How can a small protein grip a surface where greasy methionines lie among positively charged arginines, beside a strand with backbone hydrogen bonds to offer? That was the problem posed by this site on the copper chaperone PCu(A)C from the Bacteroidota/Chlorobiota group. Every structure and every shift in affinity described here was computed, not measured.

Target: MSDPRVSPLSRLLTALLFLAAGCSGAATTPELHIEEAWARPAPFAPAVTTSPLARTAAYLTIRNTGRAADRLIGAEADVARVVELHESRIDGGVMRMRPVEHITIDPGASVTLAPGGYHLMLLDLTGPLQEGDHFTLTLNFAQRGALSTPVIVETR

Starting 69-residue minibinder: MRKISVEKLKPNFYLVILDGKEYYLQVSYDDDGGWDFKFLNEEPKSKDEKALISEGIIEIALIQFISQQ

Modelled complex:
């Protein structure tokens, strides 16, 4: 007594149909753009040091044109040993500056890292940063991964 | 060009001159890795002065100065 309901060809066709249905994974992603990156000059930074004395701030805008949120979780710069995410707030007569662990960029939103708010603190600079200098900043996003931008050193 | 200078008056006390205007600040560093910058000569009274302070110019200049001492 053979079972005609089970055939090798029927199982092969079923497997092929499931493979064709597997294209659903790309619908919800962030799409990040880094714009207008700049940093304050630090003309007195030591040329080579292990000292934590040399530092400056960098600013930029992150625009998310995608459909998923992302989080900035870290950064690196070729001119600094450490980059920290910071937030400043003014409350009455006190400016408070504190490190933060991440910055969220919602779908369709822009976040501007600007003086008096969120910023990147560059610590242990490898040398002075003069007006007109350029360097590379890499932003690490939780979902997108690493994204690099040129930074202009200037007084604003 | 913005003109800014920083002078240490005594431990934790600084004079910042920004575009000819004097600001006296007390600075403290907290165990959580944070900084407090307290304006000592009253809160800035004009809208323009509040805008300049919110631009972050004074606190970054102070951090740079303190870091290099």
């Amino acid at each position: 007594m053979s079972d005609p309901r089970v055939s090798p060809l029927s199982r092969l066709l079923t497997a092929l149909l499931f493979l064709a249905a597997g294209c659903s994974g790309a619908a919800t992603t962030p799409e990040l753009h880094i714009e207008e990156a700049w940093a304050r000059p630090a003309p007195f930074a030591p040329a080579v040091t292990t000292s934590p004395l040399a530092r400056t701030a960098a600013y930029l805008t992150i625009r998310n044109t995608g459909r998923a949120a992302d989080r900035l979780i870290g950064a690196e710069a070729d001119v600094a040993r450490v980059v920290e995410l910071h937030e400043s707030r003014i409350d009455g007569g006190v400016m408070r500056m504190r490190p933060v662990e991440h910055i969220t960029i919602d779908p369709g939103a822009s976040v501007t890292l600007a003086p008096g708010g969120y910023h990147l603190m560059l610590l242990d600079l490898t040398g002075p940063l003069q007006e007109g200098d350029h360097f590379t900043l890499t932003l690490n996003f939780a979902q997108r991964g690493a994204l690099s931008t040129p930074v202009i050193v200037e007084t604003r | 060009m913005r003109k800014i200078s920083v002078e240490k008056l005594k431990p934790n006390f600084y004079l910042v001159i920004l575009d000819g205007k004097e600001y006296y600040l007390q600075v403290s560093y907290d165990d959580d890795g944070g900084w407090d910058f307290k304006f000592l000569n009253e809160e800035p009274k004009s809208k323009d002065e509040k805008a300049l302070i919110s631009e972050g110019i004074i606190e970054i200049a102070l951090i740079q100065f303190i870091s290099q001492q």

At the start, binder strand 4 paired with the target backbone at Gly93, Met95 and Met97, while nearby aspartates formed salt bridges with target Arg96 and Arg98. Binder helix 1 lay across target Arg40, Arg55 and Ala57.

Ile53→Leu + Ile60→Met was predicted to be affinity-enhancing. Both mutations lay in the helix. Leu53 kept the contact with target Ile90 and added Gly93. Ile60 had touched target Arg40 and Ala57, and the longer, flexible Met60 also reached Thr56 and Met121. The broader packing may have outweighed the loss of binder Asp32's salt bridge to target Arg98. This mutant became the running best.

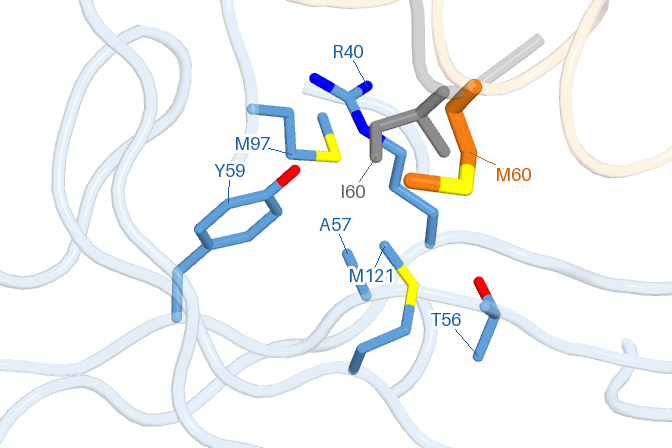
Ile60→Met near target Arg40, Thr56, Ala57 and Met121, with the old side chain gray, the new one orange and target residues blue. Only one of the repeated predictions is pictured each time, with dashes for its possible hydrogen bonds; the discussion ignores those that don't recur across predictions.

In silico, Asp36→Asn + Lys38→Leu + Met60→Ile + Ser67→Ala lowered affinity sharply. No reliable pose emerged, leaving only the old contacts as clues. On strand 4, Asp36 had paired with target Arg96 and Arg98, and Lys38 had touched target Val94. In the helix, Ser67 had hydrogen-bonded to target Arg55. Losing a carboxylate, a hydroxyl and methionine's reach could each have hurt.

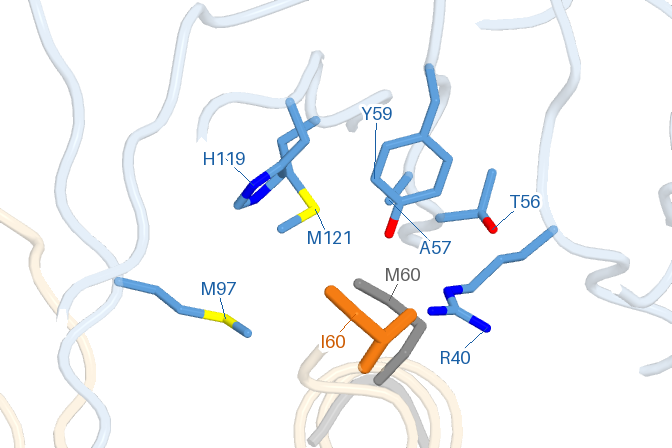
Met60→Ile among target Arg40, Thr56, Ala57 and Met121.

Carrying Trp35→Tyr + Ile63→Val, the binder was expected to attach less firmly. Tyr35 preserved the strand pairing and added a hydrogen bond to target Arg55, while binder Ser67 lost its own bond to that arginine. In the helix, the smaller Val63 still met target Arg55 and Met97, but binder Met60 left target Thr56, suggesting a looser fit.

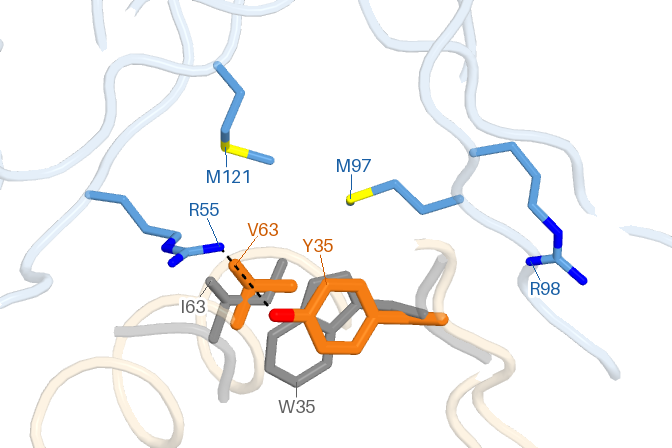
Trp35→Tyr + Ile63→Val beside target Arg55, Met97, Arg98 and Met121.

As a result of Lys38→Asn + Leu53→Ile + Glu55→Lys + Glu59→Trp, much predicted affinity was lost. The mutant could not be placed with confidence. Binder Glu55 had made a backbone hydrogen bond to target Arg40, and binder Glu59 had rested against target Met95. Exchanging these helix acids for a cation and a bulky ring may have suited the arginine-rich surface poorly.

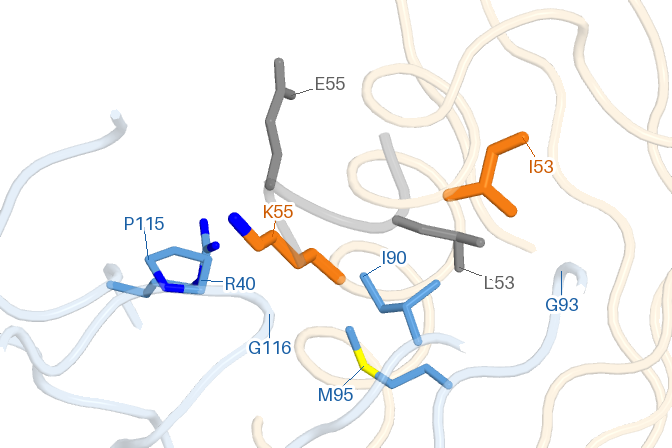
Leu53→Ile + Glu55→Lys, laid onto the earlier pose, near target Arg40, Ile90 and Gly93.

Asp30→Glu + Glu59→Arg was computed to be strongly affinity-reducing. Again the pose was uncertain. Lengthening Asp30 on strand 3 might have disturbed its salt bridge with target Arg98, while Arg59 reversed the charge of a side chain that had lain against target Met95.

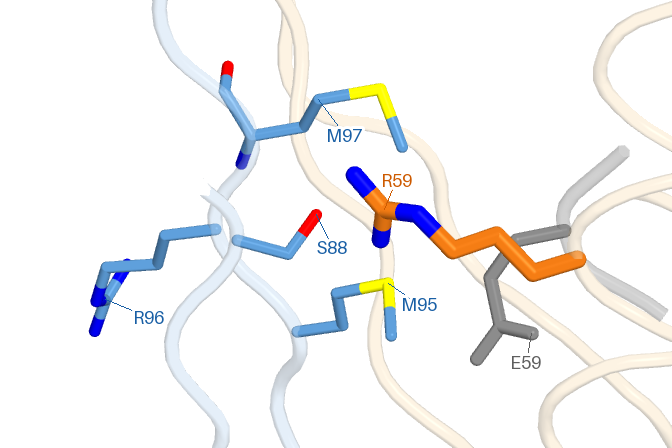
Glu59→Arg, laid onto the earlier pose, near target Ser88, Met95, Arg96 and Met97.

In silico, Leu53→Ile + Glu59→Gln cut affinity greatly, and no trustworthy complex formed. Binder Ile53 had sat against target Ile90 in the starting design, so suspicion fell on the charge removed at position 59. Every replacement of binder Glu59 had coincided with an uncertain pose, although none was made alone.

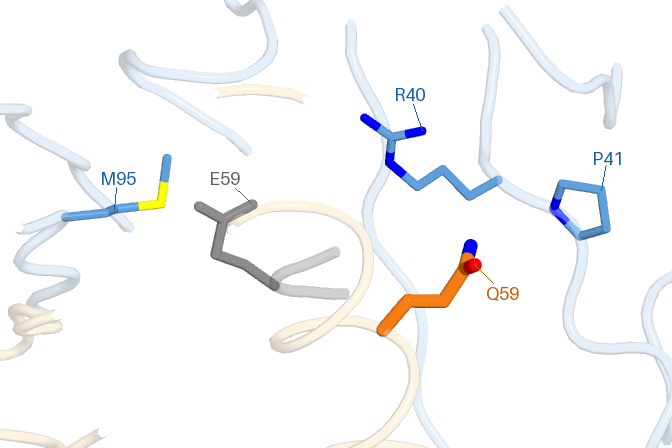
Glu59→Gln, laid onto the earlier pose, with target Arg40, Pro41 and Met95.

With Gly33→Ser + Ile63→Leu, the binder was predicted to hold less tightly. Ser33, on strand 4, only grazed the target, as glycine had. Leu63 kept target Met97 but lost Arg55, perhaps because leucine branches differently. Binder Asp30 and Trp35 also lost their bonds to target Arg98.

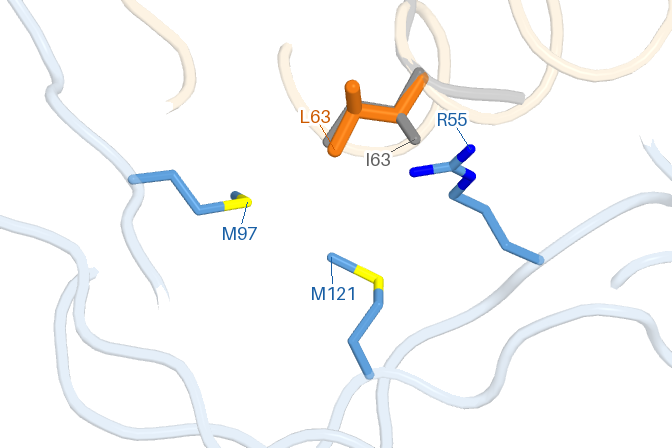
Ile63→Leu beside target Arg55, Met97 and Met121.

Trp35→Tyr + Leu53→Ile + Glu55→Tyr + Gln64→Glu brought a large gain in predicted affinity. The pose shifted. Tyr55 gave up a backbone bond to target Arg40 and settled against Ile90 and Met95, a nonpolar patch suited to an aromatic ring. Glu64 kept the hydrogen bond to target Thr56 and traded glutamine's bonds to the target backbone for a salt bridge with Arg40. Tyr35 again bonded to target Arg55, Ile53 moved to target Pro115, and binder loop residues Pro44 and Ser46 reached target Ile90. Since Tyr35 and Ile53 had also appeared in losing mutants, Tyr55 and Glu64 seemed the likelier contributors, though neither was isolated. This mutant became the running best.

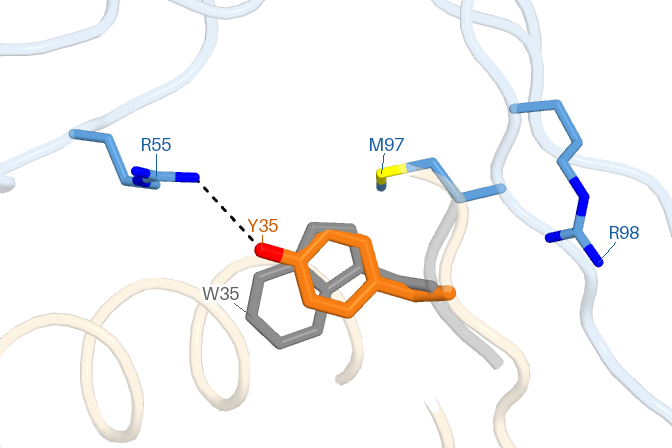
Trp35→Tyr beside target Arg55, Met97 and Arg98.

Phe37→Ala + Lys38→Glu + Glu64→Ala + Gln68→Leu was modelled as severely affinity-reducing, with no dependable pose. Binder Lys38 and Gln68 had only brushed the target. The alanines were more plausible causes, as they removed the strand 4 ring that covered target Met95 and the acid that paired with target Arg40.

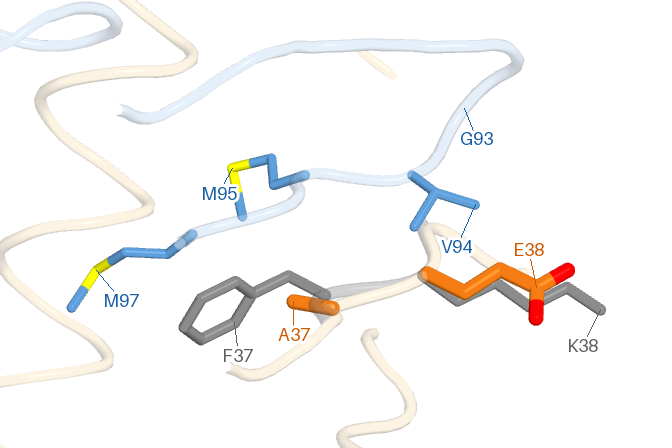
Phe37→Ala + Lys38→Glu near target Gly93, Val94, Met95 and Met97.

In silico, Glu64→Arg + Gln68→Arg lowered affinity markedly. Arg64 hydrogen-bonded to target Thr56 and the backbone of Pro41 and Arg55, but the salt bridge was gone, and binder Arg68 found no lasting partner. Hydrogen bonds apparently could not make up for placing a positive charge near target Arg40.

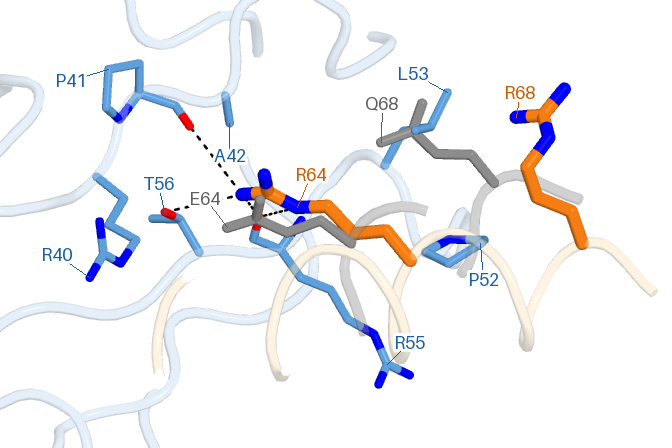
Glu64→Arg + Gln68→Arg near target Arg40, Pro41, Arg55 and Thr56.

Carrying Tyr35→Gln + Phe37→Lys + Glu64→Gln + Gln68→Leu, the binder was expected to attach far less firmly. Its placement was unresolved. Polar side chains replaced the rings that had lain on target Met97 and Met95, probably a poor match for methionine, and neutral Gln64 could not form an ion pair with target Arg40.

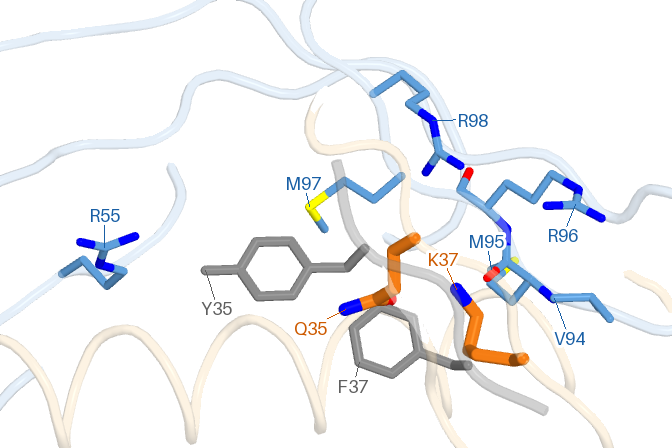
Tyr35→Gln + Phe37→Lys, laid onto the earlier pose, near target Arg55, Met95 and Met97.

As a result of Phe37→Ile + Glu64→Arg, computed affinity fell steeply. Ile37 retained the backbone bond to target Met95 but lost the side-chain packing, and Arg64 made only glancing contacts in place of the salt bridge. Binder Ile63 also came away from target Met97 and Met121. Strand pairing seemed insufficient without the surrounding side-chain fit.

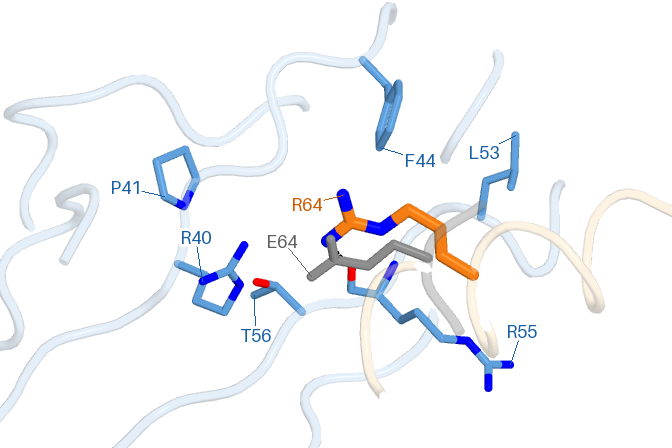
Glu64→Arg near target Arg40, Pro41, Phe44 and Thr56.

The prediction for Ser46→Val + Gln68→Glu was a reduction in affinity. Val46 touched target Ile90 as serine had, and Glu68, like glutamine, merely skimmed target Phe44. Binder Ile63 lost target Met121, but the contacts at the mutated positions did not explain the decline.

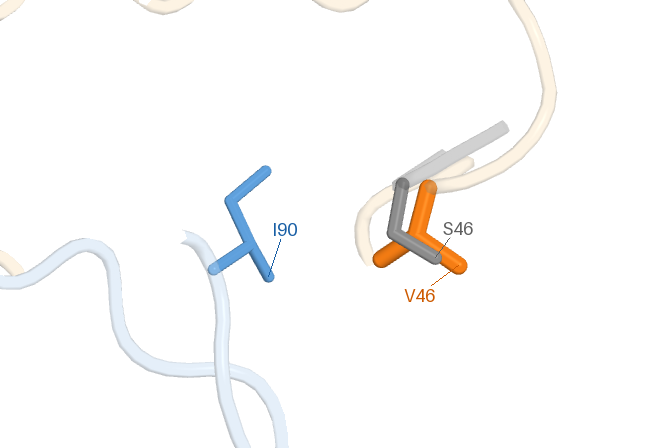
Ser46→Val beside target Ile90.

In silico, Asp36→Glu + Lys45→Arg weakened binding. Glu36 kept the salt bridge to target Arg96 but lost that to Arg98, and loop residue Arg45 gave up a faint contact with target Ile90. Binder Tyr35 also lost its backbone pairing and packing with target Met97. The longer acid may have unsettled the strand despite having the same charge.

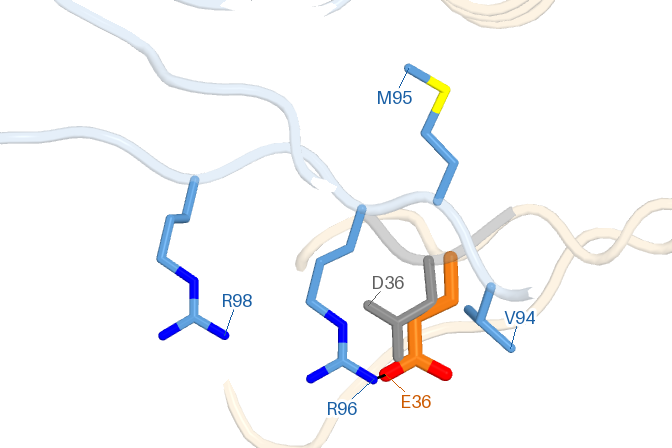
Asp36→Glu near target Val94, Met95, Arg96 and Arg98.

With Phe13→Tyr + Ser28→Glu + Gly33→Asn + Met60→Phe, the binder was predicted to grip much more weakly, and no convincing pose appeared. Binder strand positions 13, 28 and 33 had made little or no target contact. A rigid ring may not have fitted where Met60 had threaded among target Arg40, Thr56, Ala57 and Met121, though the other mutations could have strained the binder's own fold.

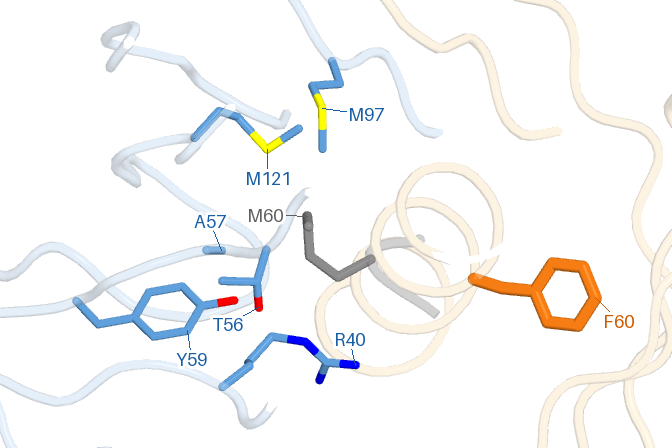
Met60→Phe, laid onto the earlier pose, among target Arg40, Thr56, Ala57 and Met121.

Through Tyr55→Leu + Ile57→Ala, predicted affinity was lost. Leu55 still reached target Ile90 but no longer Met95, suggesting that a larger side chain spanned this patch better. Helix position 57 was marginal before and after. Binder Phe39 gained contacts with target Gly93 and Met95, but binder Glu64 lost its salt bridge.

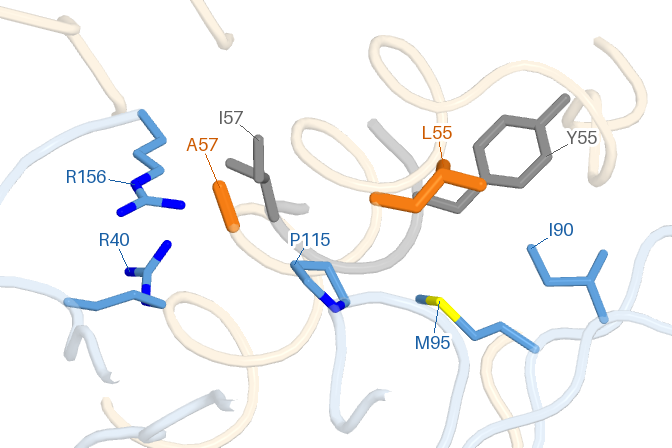
Tyr55→Leu + Ile57→Ala near target Arg40, Ile90, Met95 and Pro115.

The best design overall was the eighth mutant, which differed from the start by Trp35→Tyr + Glu55→Tyr + Ile60→Met + Gln64→Glu, position 53 having returned to isoleucine. It was predicted to bind far better than the start, with a confidently modelled interface.

Final design: MRKISVEKLKPNFYLVILDGKEYYLQVSYDDDGGYDFKFLNEEPKSKDEKALISYGIIEMALIEFISQQ

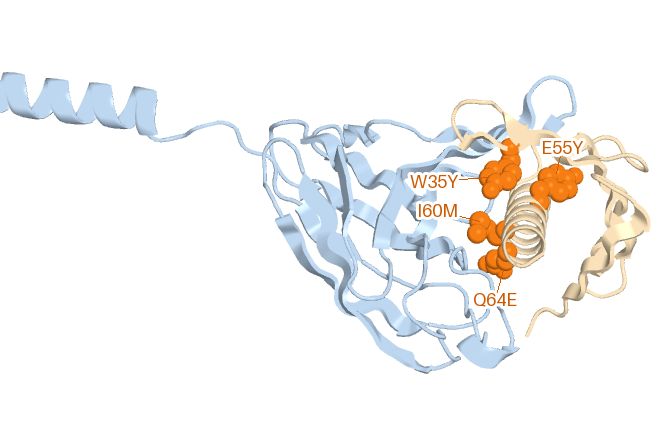
The final complex, with the target pale blue, the binder pale orange and side chains that differ from the start as orange spheres.

The predictions favored a paired strand and a helix that together covered the target's methionines and offered acids to its arginines. Because mutations always came in groups, each positional preference remained an inference. On the strand, the favored choices were aromatic rings at binder positions 35 and 37, over target Met97 and Met95, and a short acid at position 36 for target Arg96 and Arg98. On the helix, they were Tyr55 across target Ile90 and Met95, Glu59 hydrogen-bonded to target Ser88, flexible Met60 and branched Ile63 against target Met121, and Glu64 opposite target Arg40. The predictions disfavored removing or reversing the negative charge at binder positions 59 and 64, giving up the rings at 35, 37 and 55, and changing side-chain size or branching at 36, 60 and 63.